A proline in a surface loop marks this site on the target, the bacterial transcription elongation factor GreA from the Terrabacteria group. The binder is a nanobody that gathers several side chains around that ring. Nothing here is measured in a lab: every structure is predicted, and every outcome is a computed judgment of the interface.

Target sequence: MADKVYPMTEEGKAQLEAELENLKTVKRPEVIDRIKVARGFGDLSENSEYESAKDEQSTVESRIVAVETMLRYAQIIDANDAASDEVTLGRKVTFVEDGDDEEETYQIVGAAEADAFAGKISNESPIAQALVGKKVGDKVDIVTPGGQMTVKIVKVEG

Starting nanobody: QVQLVESGGGMVQPGGSLRLSCAASGFTFSEYSMSWVRRAPGKGPEWVSTIPSGGGTISYADSVKGRFTISRDNAKNTLYLQMNSLKPEDTALYYCARDVEHGRILLFEHWGQGTQVTVSS

Backbone model:
């Protein structure tokens, strides 16, 4: 409650700030206008557009509150406090599976910044917890769907 | 915001049964592969079972095959794990996980707080 903090990078904070601006200046007005237009048709008893617009409004307003809270209690993490080859919050880690030459790269971020499709994995995720604290050259066992795999850390940057 | 809330854990004697539930919200549950993962005291996480989003193959760790059954109810956004013939080595904190593919690997992107299962005489 009062002690809740949201760890994030400077870049992650800037991204949340940009999202909040878009939500307030673009998304919120759009959904308000959708609601006004839907009500203008006069028959609300089976008005699926009105209900859809109200649902989107709820989603937009909830996200605004969530982002404002994360920004209010943001704690900026400086990755430079760790050894240069150590996996820490804020850094990108590159690894290769044993017996394979193809590299995979992920950035370790706080939960507020997580976006797996963009390669940003939460420091609370199983894969991040296996990697944090390790260094270039370390072999690490990672739990994945379907089992376990061993990877070697080949680069850390950031 | 993705949320996964596990429940149904408890204390049970060897040979007993429990059914775990995981309530999911904040995403389109039916579109995601889901897994159970467990963490025994003093050990790292161990994959237990995965159920695909579609009609694909359900899979289990060898240690639980034949005793555990994973299932899902997409209408209720709920994942289940039926655990039968429980053994002391099944004692662990059990987590529900959403699987995500990025690059060429499938990984656990999010998991809940877990629900404790304790099997002892």
């Amino acid at each position: 409650m009062a002690d809740k903090v949201y760890p994030m990078t400077e870049e992650g904070k800037a991204q949340l700030e940009a999202e909040l601006e878009n939500l307030k200046t673009v998304k919120r007005p759009e959904v308000i206008d959708r609601i006004k237009v839907a009500r203008g048709f006069g028959d609300l008893s089976e008005n699926s557009e009105y209900e859809s617009a109200k649902d989107e409004q709820s989603t937009v307003e909830s996200r605004i509150v969530a982002v404002e809270t994360m920004l209010r209690y943001a704690q900026i993490i400086d990755a430079n406090d760790a050894a240069s080859d150590e996996v820490t919050l804020g850094r990108k880690v590159t690894f290769v599976e044993d017996g394979d030459d193809e590299e995979e790269t992920y950035q370790i971020v706080g939960a507020a910044e997580a976006d797996a499709f963009a390669g940003k994995i939460s420091n609370e995720s199983p894969i991040a917890q296996a990697l944090v604290g390790k260094k270039v050259g370390d072999k690490v066992d990672i739990v994945t769907p379907g089992g376990q795999m061993t990877v070697k850390i080949v680069k850390v940057e950031g | 915001q993705v949320q996964l809330v596990e429940s149904g854990g408890g204390m049970v004697q060897p040979g007993g049964s429990l059914r775990l539930s995981c309530a999911a919200s904040g995403f389109t549950f039916s579109e995601y592969s889901m897994s159970w993962v467990r963490r025994a005291p003093g050990k790292g996480p161990e994959w237990v079972s995965t159920i695909p989003s579609g009609g694909g193959t359900i899979s289990y760790a060898d240690s639980v095959k034949g005793r555990f059954t994973i299932s899902r109810d997409n209408a209720k956004n709920t994942l289940y794990l039926q655990m039968n013939s429980l053994k002391p080595e099944d004692t662990a904190l059990y987590y529900c996980a959403r699987d995500v593919e990025h690059g060429r690997i499938l990984l656990f992107e999010h998991w809940g707080q877990g629900t404790q299962v304790t099997v002892s005489s």

Residues are numbered sequentially along each chain, not by an antibody scheme. The proline is target P145, touched by binder framework residue W47 and by D99, L106 and F108 of CDR3, the third binding loop. CDR3 also covers target Y106, A116 and F117, while its R104 forms salt bridges with target D100 and E102. Each variant is made from, and compared with, the working design, meaning the best so far.

Binder D99 and L106 both rest against target P145. What happens with D99N and L106F together?

Result: The variant underperforms the starting design in silico, and its pose cannot be predicted reliably. Either the lost charge or the bulkier ring could be responsible.

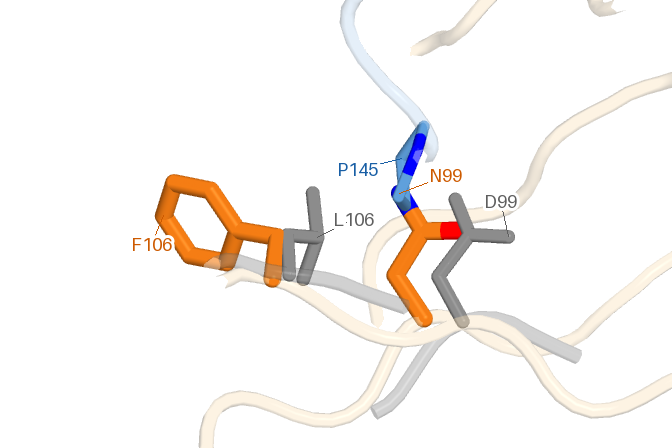
D99N and L106F beside target P145, with old side chains gray, new ones orange and target residues blue. In every panel, a dashed line is a polar contact in that particular model; some don't hold up in repeat predictions, and the text doesn't count them.

Near the end of CDR3, binder E109 lies against target A116. How does the shorter acid of E109D fare?

Result: It outperforms the starting design in silico and becomes the working design. D109 still touches target A116. Elsewhere, binder H102 gains a hydrogen bond to target Y106, and binder L107 loses contact with target I127. The shorter side chain may let the loop settle differently while keeping its charge.

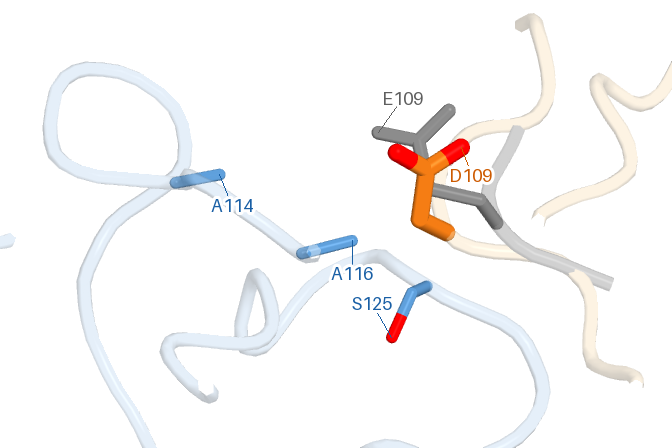
E109D with target A114, A116 and S125.

In CDR3, H102 hydrogen-bonds to target Y106 and G119 and touches F117. Binder I105 meets target F95, E104 and M149, while binder F108 sits against target P126, V143, T144 and P145. What comes of H102P, I105R and F108L?

Result: The combination underperforms heavily in silico, with no dependable pose. Proline cannot donate histidine's hydrogen bonds, and arginine brings charge to a partly nonpolar patch, but the effects cannot be separated.

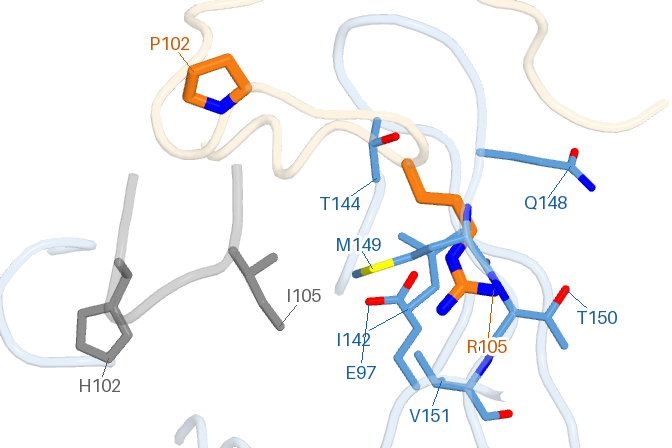
I105R and H102P laid onto the earlier pose, near target E97, T144 and M149.

Binder D109 touches target A116. What does reversing its charge with D109R do?

Result: This edit underperforms in silico by a wide margin, leaving the nanobody's placement uncertain. A long, positive side chain probably fits poorly where a short acid sat.

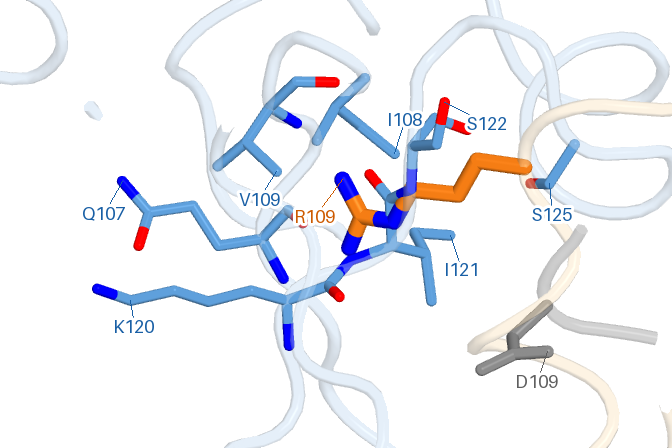
D109R laid onto the earlier pose, among target Q107, K120, I121 and S125.

Binder H102 both contacts and hydrogen-bonds to the target surface around Y106 and G119. How does H102L do by itself?

Result: In silico it underperforms badly, and no reliable complex emerges. Leucine's side chain cannot form hydrogen bonds, which this version of CDR3 may need to stay in place.

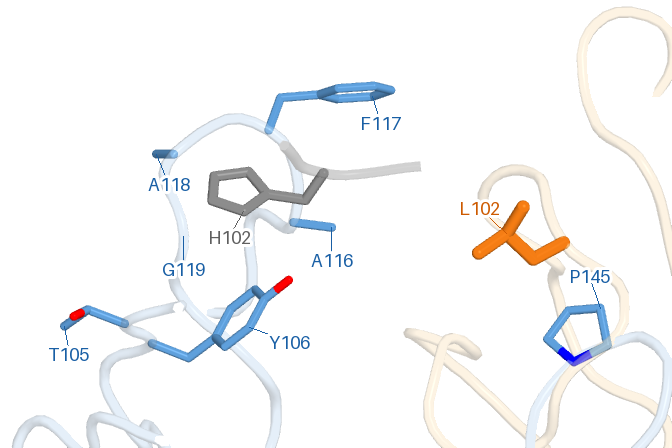
H102L laid onto the earlier pose, beside target Y106, F117 and G119.

Binder H102 lies on target Y106, binder I105 on target F95, and binder F108 on target P145. What if the edits are H102P, I105L and F108L?

Result: The variant greatly underperforms in silico and has no trustworthy pose. Keeping position 105 nonpolar does not rescue the other two edits, so arginine was probably not the only problem in the similar combination above.

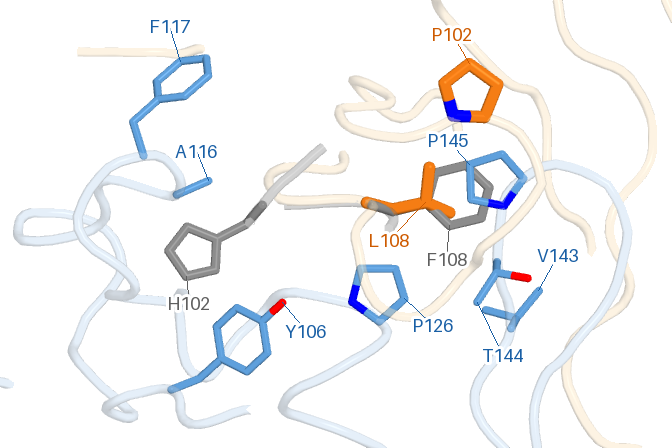
H102P and F108L laid onto the earlier pose, with target Y106, F117, P126 and P145.

Binder Y32, in CDR1, grazes target F117. Binder D99 touches target P145, and binder R104 forms a salt bridge with target E102. What follows from Y32H, D99E and R104M?

Result: Together they underperform severely in silico, and the pose is unresolved. Methionine cannot keep the salt bridge, a plausible cost, although the other edits may contribute.

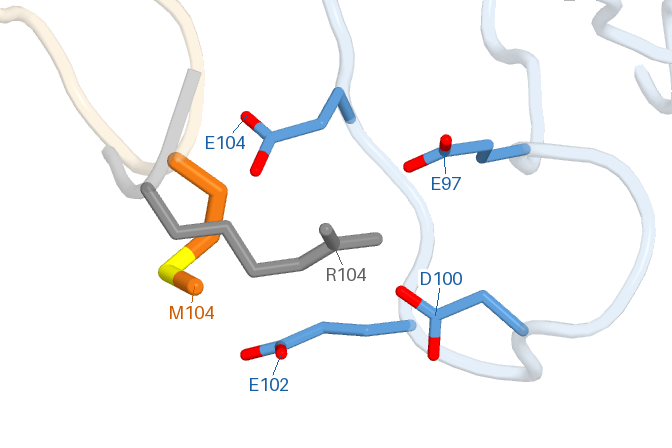
R104M near target E97, D100, E102 and E104.

Binder G103, in the middle of CDR3, only brushes target E104. What is the effect of G103H?

Result: It underperforms sharply in silico, without a convincing placement on the target. The slight contact does not explain this. Glycine may allow a turn, or a close approach, that histidine cannot.

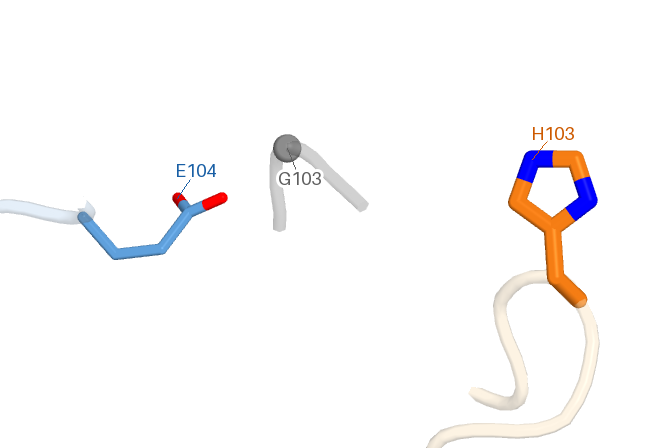
G103H laid onto the earlier pose, next to target E104.

Binder H102 faces target Y106 and F117, and binder F108 faces target P126 and P145. How do H102L and F108L fare as a pair?

Result: The pair strongly underperforms in silico, again with no reliable pose. Because H102L alone does likewise, this says little about F108L.

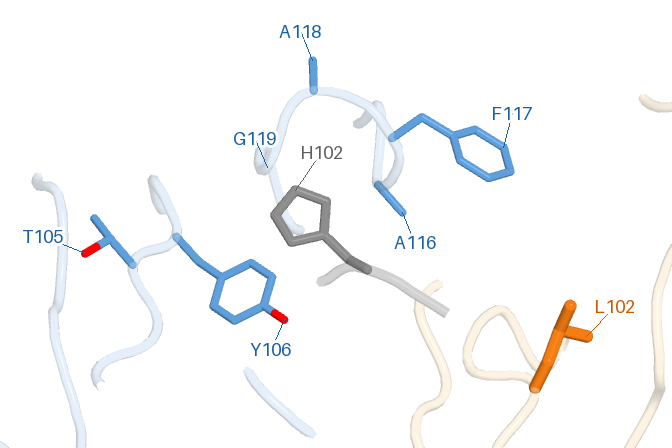
H102L laid onto the earlier pose, with target Y106, A116, F117 and G119.

Binder H102 and L107 share target Y106, while binder F108 lies along target V143 to P145. What happens with H102P, L107P and F108L?

Result: This variant underperforms by a large margin in silico and cannot be placed with confidence. Two new prolines restrict the backbone and may distort CDR3.

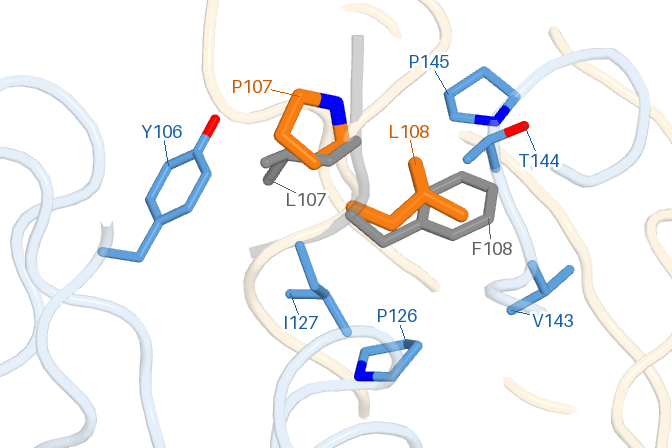
F108L and L107P laid onto the earlier pose, near target Y106, P126, I127 and P145.

Binder T50, in CDR2, lightly touches target P145 and G146, and binder D109 meets target A116. What do the nonpolar replacements T50I and D109L bring?

Result: They underperform heavily in silico, leaving no dependable pose. Either polar group may matter, and neither edit is tested alone. The working design still carries only E109D.

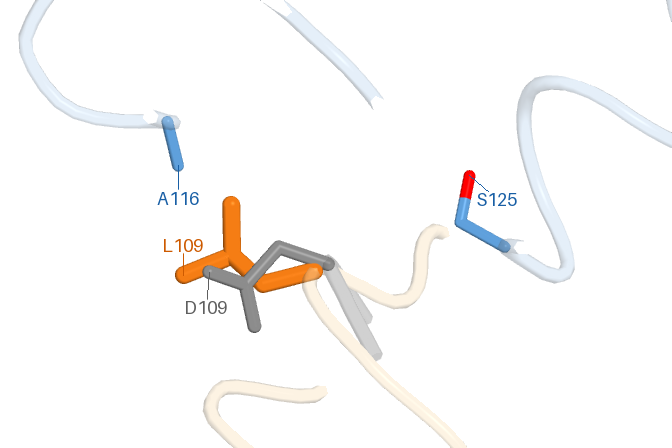
D109L laid onto the earlier pose, beside target A116 and S125.

Binder D99 and F108 both contact target P145, with the latter also reaching target P126, V143 and T144. How does D99V fare with F108L?

Result: The pair far outperforms the working design in silico, and both edits are kept. V99 and L108 touch the same target residues as before. Binder W47 and T50 now hydrogen-bond to the backbone of target P145, and T50 also presses against that residue. Removing a charge beside the nonpolar ring and trimming a bulky neighbor may let the target loop sit more snugly, though neither edit can be credited alone.

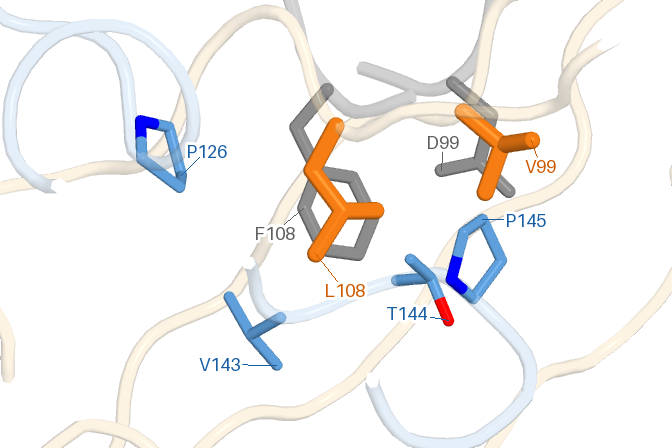
D99V and F108L with target P126, V143, T144 and P145.

Binder H102 retains its hydrogen bonds to target Y106 and G119, and binder D109 its contact with target A116. What do H102P and D109E do here?

Result: The variant underperforms in silico. P102 touches target Y106, A116 and F117 without hydrogen bonds, and E109 stays on target A116. Binder R39 gains a hydrogen bond to target Q129 and binder V100 reaches target F117, but binder W47 and T50 lose their bonds to target P145. The losses appear to outweigh the gains.

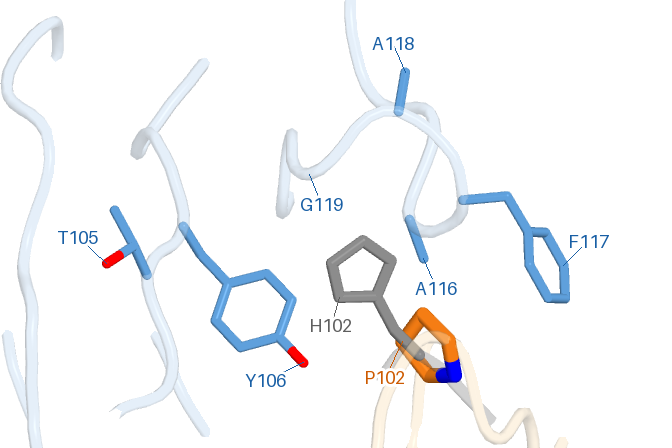
H102P beside target Y106, A116, F117 and G119.

Binder S59, in CDR2, grazes target P145. In CDR3, V100 touches target A116, and I105 covers target F95, E104 and Y106. What comes of S59D, V100K and I105V?

Result: In silico the trio underperforms badly. D59 makes no lasting contact, K100 remains on target A116, and V105 merely brushes target E104. Lost packing at 105 is a likely cost, though the new charges could also matter.

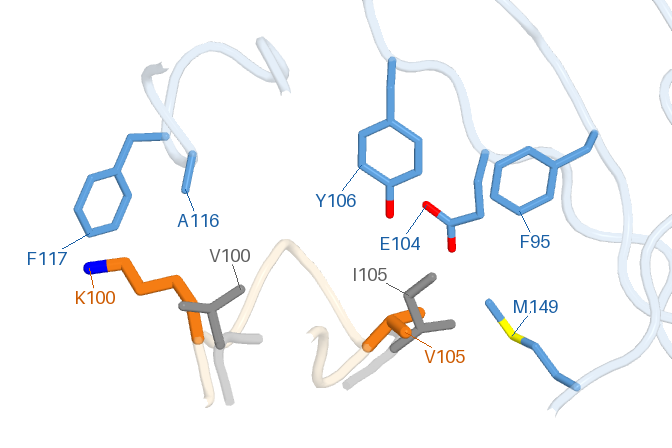
I105V and V100K with target F95, E104, Y106 and A116.

In CDR1, Y32 skims target F117 and S35 skims target P145, while binder I105 lies against target F95, E104 and Y106. How do Y32L, S35Y and I105Y fare?

Result: They greatly underperform in silico, and the pose becomes uncertain. Tyrosine in place of a small serine might crowd target P145, but no single cause is isolated.

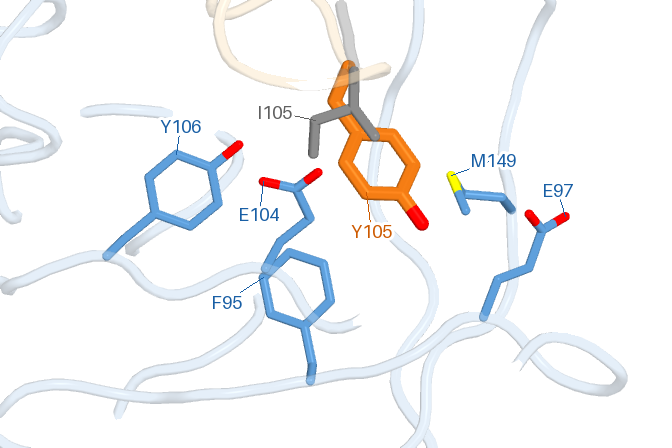
I105Y among target F95, E104, Y106 and M149.

Binder V99 rests on target P145, binder H102 bonds to target Y106 and G119, and binder D109 touches target A116. What if V99T accompanies H102P and D109E?

Result: The variant underperforms severely in silico and adopts a different pose. T99 and P102 have no consistent target contact, and E109 just reaches target P126. The setback exceeds that of H102P and D109E alone, suggesting that a hydroxyl at 99 suits the target proline less than valine's methyl, at least in this background.

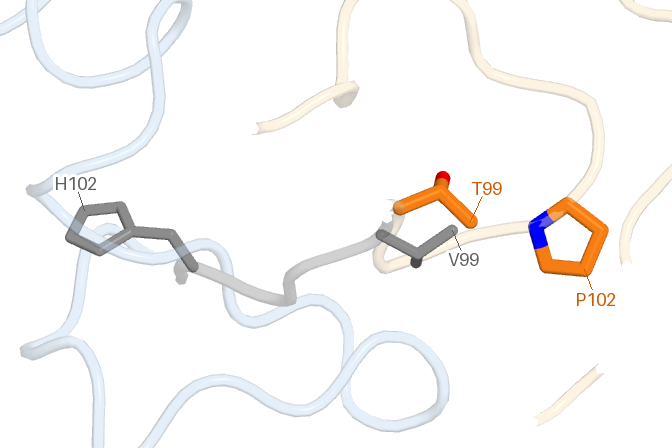
H102P and V99T, with the old binder laid onto the new pose and no target residue close enough to draw.

Binder L108 fits against target P126, V143, T144 and P145. What does L108M change?

Result: Methionine underperforms leucine in silico. It loses target P126 while keeping the other contacts. Binder W47 also loses its hydrogen bond to target P145, and binder T50 its packing there. Leucine's branched shape seems to fill this space better than a flexible, unbranched chain.

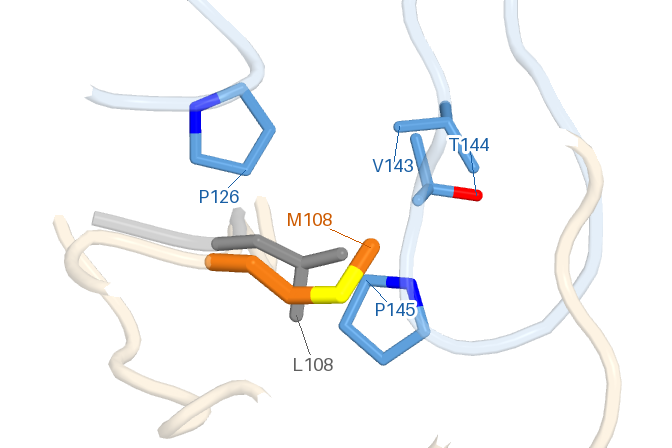
L108M with target P126, V143, T144 and P145.

In CDR3, E101 has no persistent target contact, H102 bonds to target Y106 and G119, and L106 touches target P145. What happens with E101K, H102L and L106S?

Result: This variant outperforms the working design in silico, and all three edits are kept. K101 brushes target F117, L102 lies against target Y106, A116 and F117, and S106 still touches target P145. Binder V100 also gains contact with target F117. Since H102L was very costly earlier, its effect appears to depend on context. The accompanying edits, or the added hydrogen bonds to target P145, may let nonpolar packing stand in for histidine's bonds.

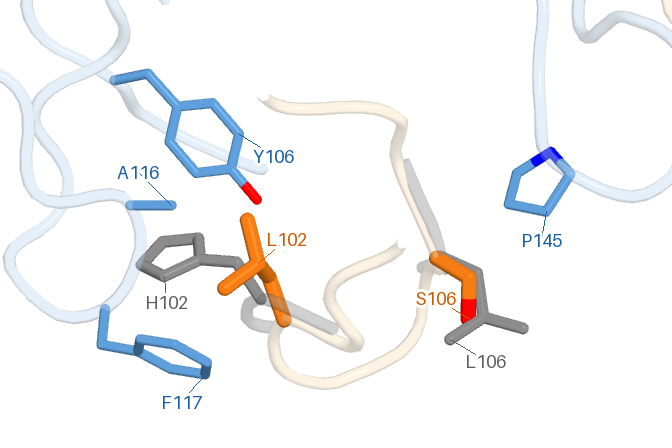
H102L and L106S, with the old binder laid onto the new pose, near target Y106, A116, F117 and P145.

That variant is the best overall, carrying D99V, E101K, H102L, L106S, F108L and E109D. It far outperforms the starting nanobody in silico, and its interface is predicted with confidence.

Final nanobody: QVQLVESGGGMVQPGGSLRLSCAASGFTFSEYSMSWVRRAPGKGPEWVSTIPSGGGTISYADSVKGRFTISRDNAKNTLYLQMNSLKPEDTALYYCARVVKLGRISLLDHWGQGTQVTVSS

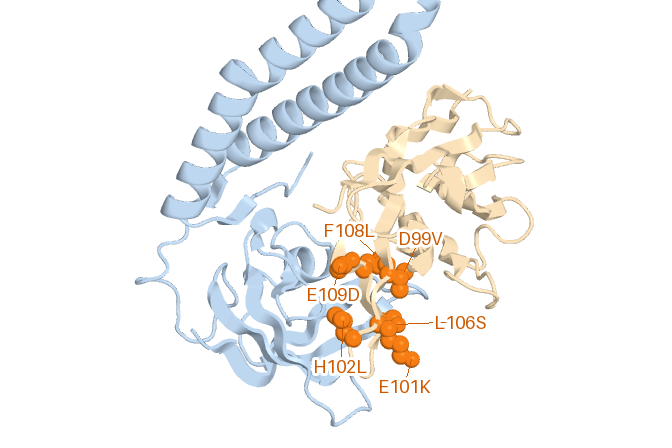
The whole final complex, with the target pale blue, the binder pale orange and side chains that differ from the start as orange spheres.

The predictions favor a binder that encloses target P145 with compact nonpolar side chains and hydrogen-bonds to its backbone. Binder V99 and L108 supply packing, W47 and T50 supply the bonds, and S106 lies alongside. Framework V37 and P45 cover target V143, while framework W111 touches target P126 and bonds to the backbone of target E124.

On the target's aromatic patch of Y106 and F117, the favored design places nonpolar V100, L102 and L107, with leucine at 102 supported only in the final combination. At the edges, it keeps glycine at binder 103, a positive R104 facing the target's acidic D100 and E102, isoleucine at 105 and a short acid at 109.

The predictions disfavor arginine at binder 109, histidine at 103 and methionine at 108. Variants with new prolines in CDR3 or replacements at 105 also all underperform, although those edits always come with others, so that warning is less certain.